# A nanobody against PTS sugar transporter subunit IIA

A lone glutamate, set in a strand among mostly nonpolar and uncharged polar side chains, distinguished this site on PTS sugar transporter subunit IIA from Amygdalobacter indicium. The binder was a 117-residue nanobody, numbered sequentially rather than by an antibody scheme. All structures were computed and all effects came from comparing those models; nothing was measured.

Target sequence, possibly one domain of the protein: MFKNLLSSLLGKDGEAAQVVLCAPVDGQFVALKDVADPVFSGEMLGKGVAVEPSGDTLVAPAGGKVTQVFPTKHALTMQVKDAELLLHIGIDTVKLQGEGFTALVKTGDQVTKGTPLIKFDKAVLQEHKHPATVMMVICNHNEFKHFEVKDAAQVTAGDTEMVVLRK

Starting nanobody: DVQLVESGGGVVQPGGSLRLSCVASGYTNFALAKGWYRQAPGKEREKVAHIMVFFPDGYADSAKGRFTISRDESKNTVYLQMNSLRPEDTAAYYCRAERIFSGPSYWGQGTLVTVSS

Predicted starting complex, target first:
């Protein structure tokens, strides 16, 4: 009785200052510094991780609010507690002008961990010679005292923890 | 705190050109959308152009084809190149930075543009 109540309270309140971000797509871990785009690899947008996708569906890495679905649907932003996330599919994919991307959510939606956000067609990206690498960037990483990357070679969308943030 | 300082305004003849600059300091990551607004005497402030990384640039109809927004990331600066200026472009021009996440937006103090013969 007390164990279940205490566990529920601690699970919720004890992690109030912690943000855990799971993989946004199935695939292989890629360190952000190794992404083939200097804006990402130079951390100009913030710290983060990347995934070389084996899957075709971007999912929410945690519960939060979708703050902007980009008009070309290759990227979106989320607010997850105090964390400000950019989820970006592929390299230079704004140039596809929406081809190969299907938004499954709208700007303003509240979502839970694992909610499908964007479906993308890797064959379209390959045809136009765009790498399909998916980036997850914490744009306000400087507001967190602790920023940890969990280095798992294989990641499962909505399940494998990739980043832990604490104030 | 984000601070925005505009410069490059002045007096110019019709058909002339000006380049406005907006230098940002403080918290300046690329998550901020930036833009130019203007306010002519007796008019409401109106959007002129906006820019954000990985996002198409946007222009008001009155600016399309004559004005170009751009940025220099190394200088934390956003520019508005204004060509083929007309008397109706006379206004105070303001730089705005806004978060694409929840939070405040920020305004510069403005720079005056006067187009007259």
């Amino acid at each position: 009785m007390f164990k279940n109540l205490l566990s529920s309270l601690l699970g919720k309140d004890g992690e109030a200052a912690q943000v855990v971000l799971c993989a946004p797509v199935d695939g292989q871990f890629v360190a952000l510094k190794d992404v083939a785009d200097p804006v990402f690899s130079g951390e100009m947008l913030g710290k983060g991780v990347a995934v070389e996708p084996s899957g075709d569906t971007l999912v929410a890495p945690a519960g939060g609010k979708v703050t902007q679905v980009f008009p070309t649907k290759h990227a979106l932003t989320m607010q997850v507690k105090d964390a400000e996330l950019l989820l970006h599919i592929g390299i230079d994919t704004v140039k596809l002008q929406g081809e190969g991307f299907t938004a499954l959510v709208k700007t303003g939606d509240q979502v839970t961990k694992g909610t499908p956000l964007i479906k993308f067609d890797k064959a379209v990206l390959q045809e136009h010679k765009h790498p399909a690498t998916v980036m997850m960037v914490i744009c306000n990483h400087n507001e967190f005292k602790h920023f940890e990357v969990k280095d798992a070679a294989q990641v499962t969308a909505g399940d494998t923890e990739m980043v832990v943030l604490r104030k | 705190d984000v601070q925005l300082v505009e410069s490059g305004g002045g007096v110019v003849q019709p058909g002339g050109s000006l380049r406005l600059s907006c230098v940002a300091s403080g918290y300046t990551n690329f998550a901020l959308a930036k833009g130019w607004y203007r306010q002519a005497p007796g008019k409401e402030r109106e959007k002129v152009a906006h820019i954000m990384v990985f996002f198409p640039d946007g222009y008001a109809d009155s600016a399309k084809g004559r004005f170009t927004i751009s940025r220099d990331e190394s200088k934390n600066t956003v520019y508005l190149q204004m060509n083929s200026l007309r008397p109706e472009d006379t206004a105070a021009y303001y730089c705005r930075a806004e978060r694409i996440f929840s939070g405040p937006s920020y305004w510069g103090q403005g720079t005056l543009v006067t187009v007259s013969s």

In the starting model, the binder's CDR1 lay against the target's Met44, Leu45 and Cys139. CDR2 reached from target Val39 and Phe40 across to Phe70 and His88, while CDR3 met the glutamate, Glu84, and its neighbours. Each step mutated the parent sequence, meaning the best design so far. Mutations always refer to the binder.

## Step 1: Phe30Val and Arg99Gln

The predicted effect of Phe30Val with Arg99Gln was reduced target engagement. In CDR1, Phe30 had packed against target Met44 and Leu45; in CDR3, Arg99 had formed a salt bridge with Glu84. Valine has less reach and glutamine no charge, so either could have mattered, but the variant could not be placed reliably.

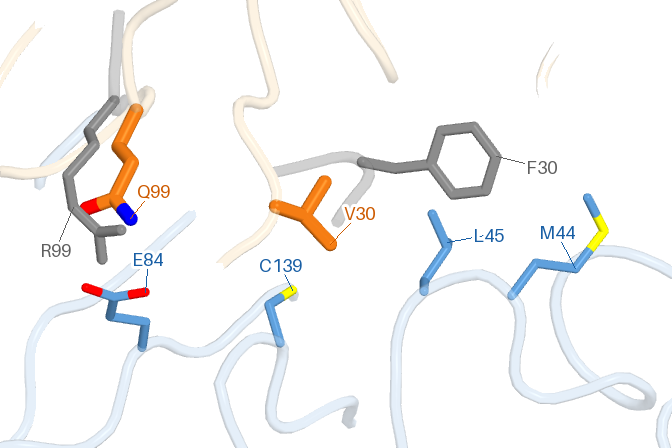
Phe30Val and Arg99Gln overlaid on the parent's pose near target Met44, Leu45 and Glu84, with old side chains gray, new ones orange and target residues blue. Dashes in these pictures mark polar contacts in a single prediction; a bond that most other predictions lack is treated as absent in the text.

## Step 2: Phe30Leu and Phe101Glu

Modelled engagement by the Phe30Leu, Phe101Glu variant waned. Phe101 in CDR3 had rested on target Thr77, Glu84 and Leu85. No dependable pose emerged, though a carboxylate beside Glu84 would plausibly be repelled. Leucine kept position 30 hydrophobic, and its own effect could not be separated.

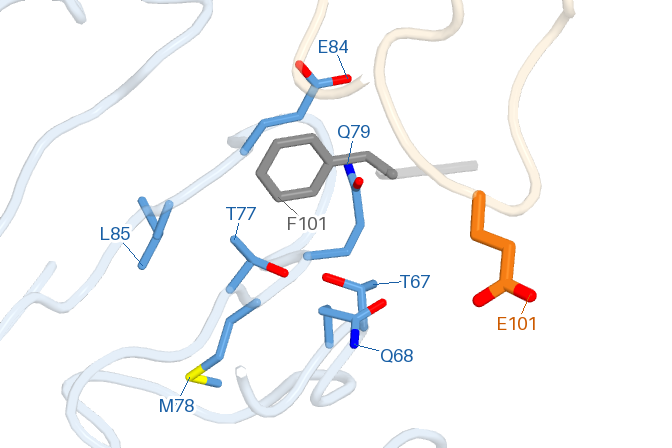
Phe101Glu overlaid on the parent's pose near target Thr77, Glu84 and Leu85.

## Step 3: Phe54Asn and Phe101Asn

With Phe54Asn and Phe101Asn, the predicted complex weakened greatly. Phe54 in CDR2 had sat among target Val39, Phe40, Leu45 and His88. Swapping both rings for small polar amides probably removed much nonpolar packing, although the new pose was uncertain.

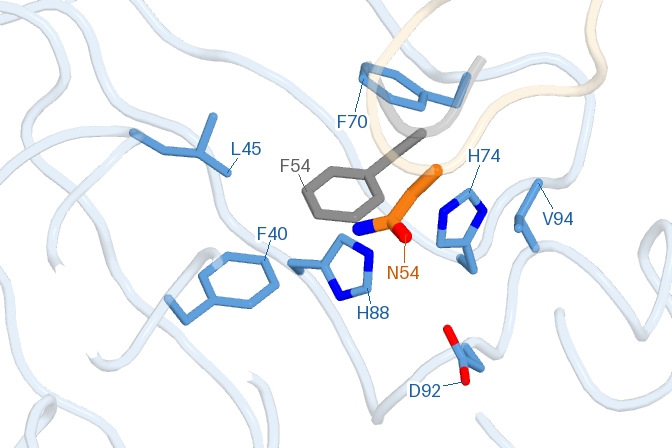
Phe54Asn beside target Phe40, Leu45, His74 and His88.

## Step 4: Asn29Phe and Ile100Arg

In silico, the affinity of the Asn29Phe, Ile100Arg variant declined. Asn29 in CDR1 had hydrogen-bonded to the backbone of target Cys139, which a phenylalanine side chain cannot do. Ile100 in CDR3 had only grazed Thr67 and Thr77. Without a trustworthy pose, the lost bond remained just one possible cause.

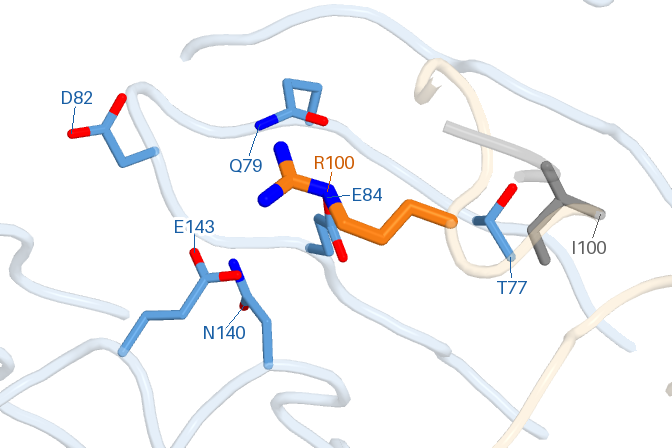
Ile100Arg overlaid on the parent's pose near target Thr77, Asp82 and Glu84.

## Step 5: Arg99Gly and Phe101Tyr

Here Arg99Gly and Phe101Tyr lowered predicted binding. Glycine left no side chain to meet target Glu84, and tyrosine added a hydroxyl to the ring that had lain on Thr77 and Leu85. The model did not settle on a placement, so tolerance for that hydroxyl stayed unknown.

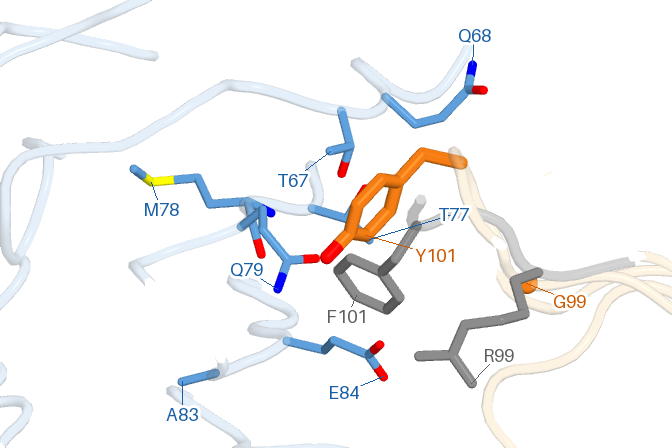
Arg99Gly and Phe101Tyr overlaid on the parent's pose near target Thr77, Met78 and Glu84.

## Step 6: Phe55Gly and Ser102Thr

The computed effect of Phe55Gly with Ser102Thr was poorer engagement. Phe55 in CDR2 had covered target Gln68, Phe70 and Pro71, whereas Ser102 in CDR3 had merely brushed Glu84. Glycine removed that cover and may have loosened the loop, but no firm pose was available to confirm it.

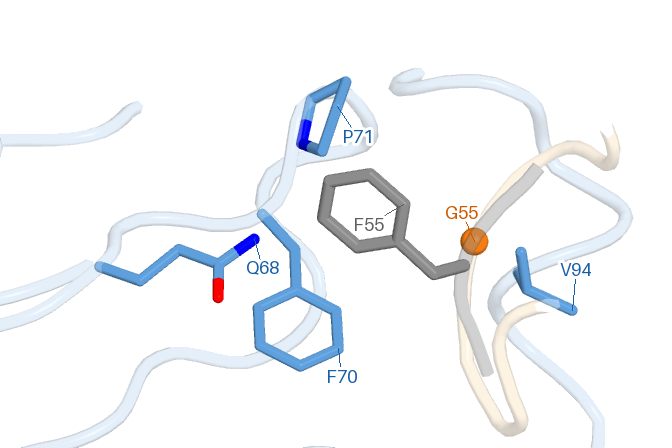
Phe55Gly beside target Gln68, Phe70 and Pro71.

## Step 7: Tyr27Phe and Phe101Arg

Predicted engagement by the Tyr27Phe, Phe101Arg variant fell. Tyr27 in CDR1, which had scarcely reached target Glu84, lost only its hydroxyl. Arginine at 101 might have paired with Glu84, but it gave up the ring that packed there, and the variant's position was unresolved.

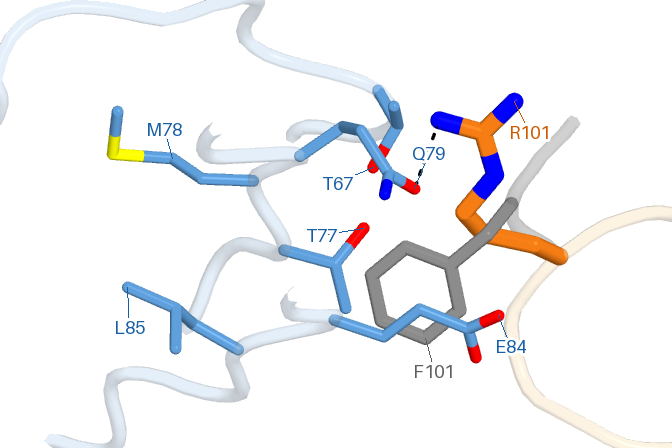
Phe101Arg beside target Thr77, Glu84 and Leu85.

## Step 8: Ile100Met and Phe101Leu

Owing to Ile100Met and Phe101Leu together, the modelled complex weakened. Both positions stayed hydrophobic, yet no reliable pose resulted. Since Ile100 had made little contact, this hinted that the target's Thr77 and Leu85 suited a broad, flat ring better than a branched chain.

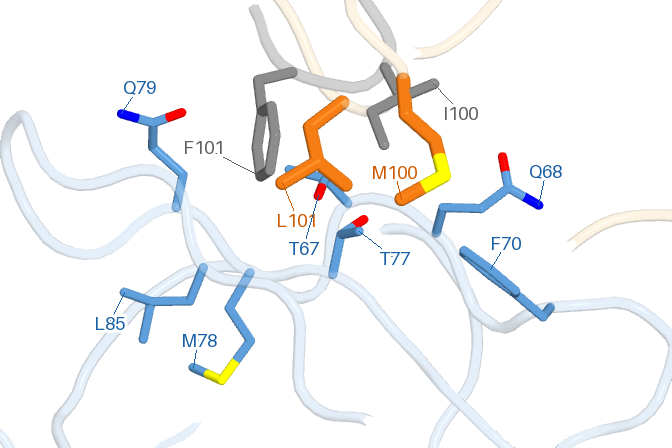
Ile100Met and Phe101Leu overlaid on the parent's pose near target Thr67, Thr77 and Leu85.

## Step 9: Phe30Asn and Phe101Leu

The computed affinity of the Phe30Asn, Phe101Leu variant dropped below the parent's. Asparagine was a poor chemical match for target Met44 and Leu45, and the ring at 101 was again missing. The placement was doubtful, and either mutation could have been responsible.

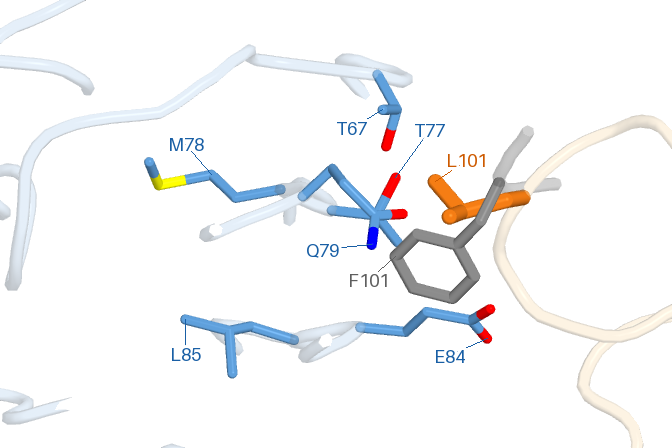
Phe101Leu beside target Thr77, Met78 and Leu85.

## Step 10: Pro56Ile and Phe101Met

Here Pro56Ile and Phe101Met reduced predicted binding. Pro56 in CDR2 had lightly touched target Pro71. Isoleucine freed that backbone, while methionine put a flexible chain in place of the ring on Thr77 and Leu85. The pose was too uncertain to explain the decline.

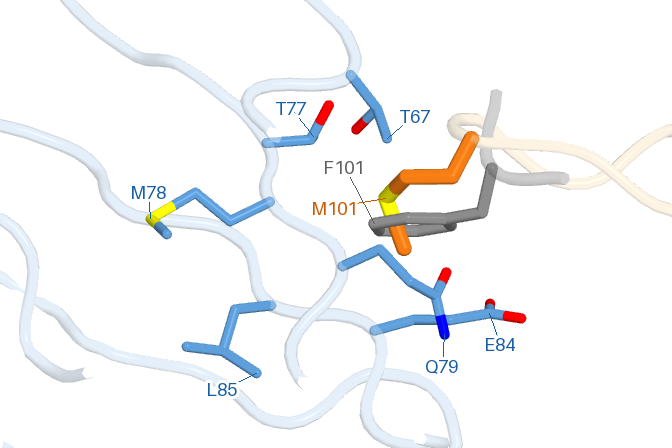
Phe101Met beside target Thr77, Glu84 and Leu85.

## Step 11: Phe55Gly and Phe101Arg

The modelled effect of Phe55Gly with Phe101Arg was diminished engagement. The pair removed the rings lying on target Phe70 and Leu85, probably costing packing at both places, though no convincing pose formed. None of the variants so far had displaced the starting sequence.

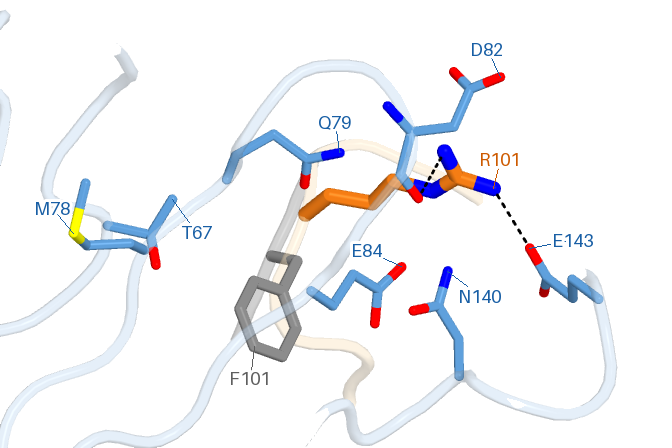
Phe101Arg with target Met78, Asp82 and Glu84.

## Step 12: Tyr27Ile and Phe30Leu

Predicted engagement by the Tyr27Ile, Phe30Leu variant intensified, and it became the parent sequence. Ile27 made no consistent target contact. Leu30 packed on target Val39 and Met44, where phenylalanine had used Met44 and Leu45. Elsewhere, binder Met52 left target Phe70, and framework Glu73 left Met44.

A smaller hydrophobe may have let CDR1 settle better, but the contacts did not clearly explain the gain. Phe30Leu had also appeared in step 2, which cast suspicion on its partner there, Phe101Glu.

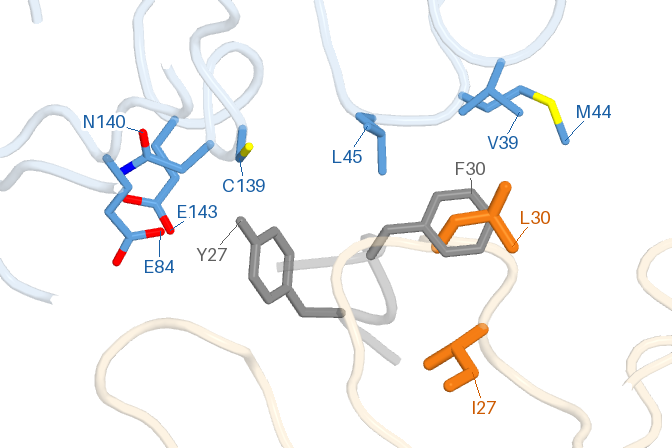
Tyr27Ile and Phe30Leu with target Val39, Met44, Leu45 and Glu84.

## Step 13: Pro56Leu and Arg99Tyr

With Pro56Leu and Arg99Tyr, the predicted complex strengthened, and both were carried forward. In the new parent, Pro56 had packed on target Pro71 and Val94; the longer Leu56 reached Thr72, Val94 and Gln97. Tyr99 replaced the salt bridge to Glu84 with a hydrogen bond and packing on the same residue. A positive charge was apparently dispensable there, though neither mutation could be credited alone.

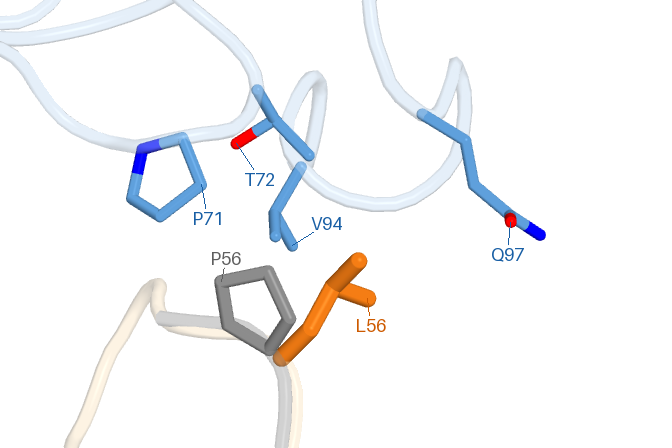
Pro56Leu beside target Pro71, Thr72, Val94 and Gln97.

## Step 14: Ile100Asp and Phe101Met

In silico, the affinity of the Ile100Asp, Phe101Met variant declined steeply, and the parent was kept. The binder shifted. Phe101 had packed on target Thr77, Glu84, Leu85 and Cys139, but Met101 lay on Phe2, Leu6 and Leu45. Asp100 skimmed Lys3 and Met44, far along the chain from the Thr77 that isoleucine had grazed.

Binder Leu30 gained target Pro38, and Leu32 gained Met44 and Leu45. However, Asn29 lost its bond to Cys139, Leu30 its backbone bond to Met44, and Phe54 its contact with Val39. Removing the ring while adding an acid near Glu84 may have dislodged CDR3.

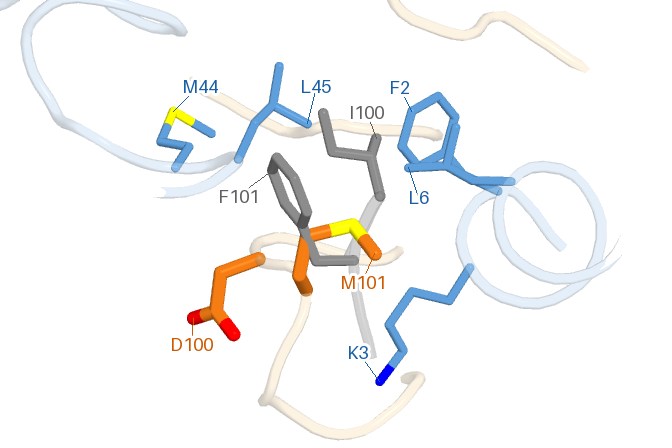
Ile100Asp and Phe101Met, with the old binder overlaid on the new pose, near target Phe2, Lys3, Leu6 and Leu45.

## Step 15: Phe54Leu and Phe55Met

Here Phe54Leu and Phe55Met raised predicted binding, giving a new parent sequence. Leu54 retained target Phe40, Leu45 and His88 and the backbone hydrogen bond to His74. It gained Leu86 and released Val39, which binder Val53 picked up. Met55 stayed on target Phe70 but left Pro71. These positions seemed to need nonpolar bulk rather than aromatic rings, and slimmer side chains may have fitted more closely.

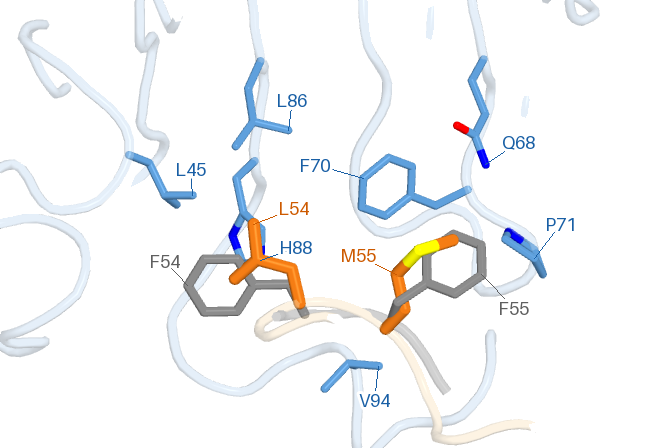
Phe54Leu and Phe55Met with target Leu45, Phe70, Leu86 and His88.

## Step 16: Tyr99His and Phe101Gly

The predicted effect of Tyr99His with Phe101Gly was a large loss of engagement, so neither was kept. The shorter histidine may not have reached target Glu84 as tyrosine had, and glycine offered no side chain to Thr77, Leu85 or Cys139. No credible pose remained to test either explanation.

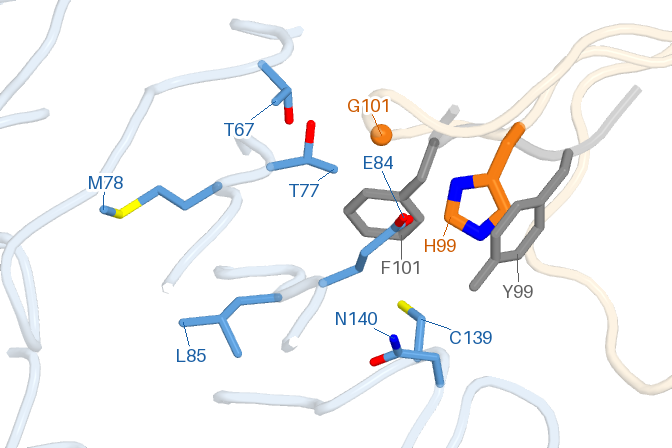
Tyr99His and Phe101Gly with target Thr77, Glu84, Leu85 and Cys139.

## Step 17: Leu30Asn and Leu54Ser

Modelled engagement by the Leu30Asn, Leu54Ser variant waned sharply. Asn30 kept the backbone bond to target Met44 but lost the packing. Ser54 kept its backbone bond to His74 and added hydrogen bonds to His74 and His88, while giving up packing on Phe40, Leu45, Leu86 and His88. Binder Asn29 also left target Leu45, and Val53 left Val39. The new polar bonds apparently could not replace the nonpolar contact.

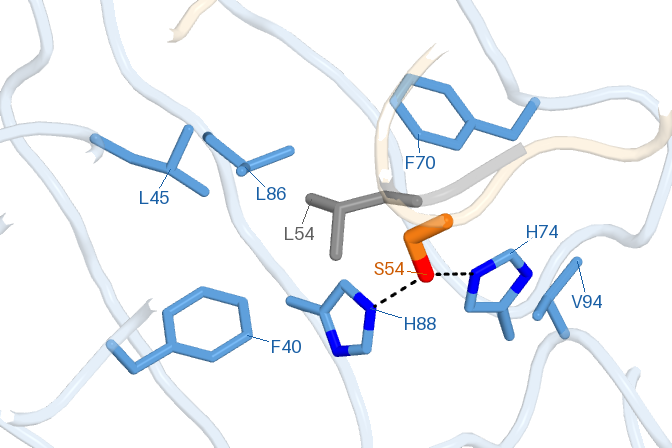
Leu54Ser beside target Phe40, Leu45, His74, Leu86 and His88.

## The resulting design

The best design came from step 15 and carried Tyr27Ile, Phe30Leu, Phe54Leu, Phe55Met, Pro56Leu and Arg99Tyr. Its predicted binding was far better than the starting sequence's, with moderate confidence in the interface.

Final nanobody: DVQLVESGGGVVQPGGSLRLSCVASGITNLALAKGWYRQAPGKEREKVAHIMVLMLDGYADSAKGRFTISRDESKNTVYLQMNSLRPEDTAAYYCRAEYIFSGPSYWGQGTLVTVSS

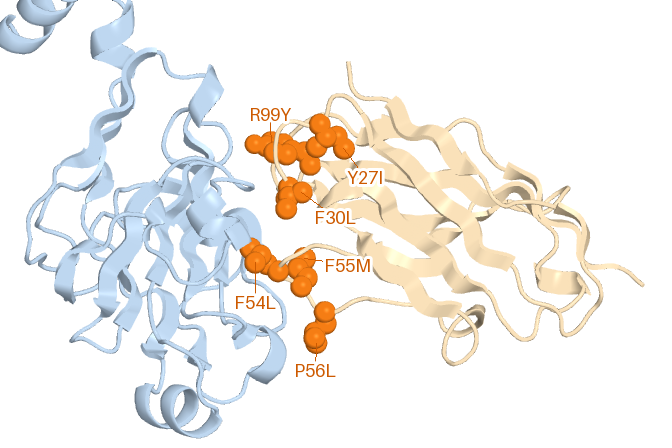
The whole final complex, with the target pale blue, the binder pale orange and side chains that differ from the start as orange spheres.

## What the target wanted

Because mutations came in pairs, each preference was an inference. The predictions favored aliphatic side chains in CDR1 and CDR2: leucine at 30 against target Met44, leucine at 54 among Phe40, Leu45, Leu86 and His88, methionine at 55 on Phe70, and leucine at 56 toward Thr72, Val94 and Gln97. Binder Val53 and Ala31 added packing on Val39 and Cys139, and Asn29 supplied a hydrogen bond to the Cys139 backbone.

In CDR3 they favored rings: tyrosine at 99, bonding to and packing on target Glu84, and phenylalanine at 101 across Thr77, Glu84, Leu85 and Cys139. Every variant that replaced Phe101 fared worse, even with tyrosine or another hydrophobe. The predictions also argued against small polar residues at 30 and 54, glycine at 55, 99 or 101, and acidic side chains near the target's Glu84.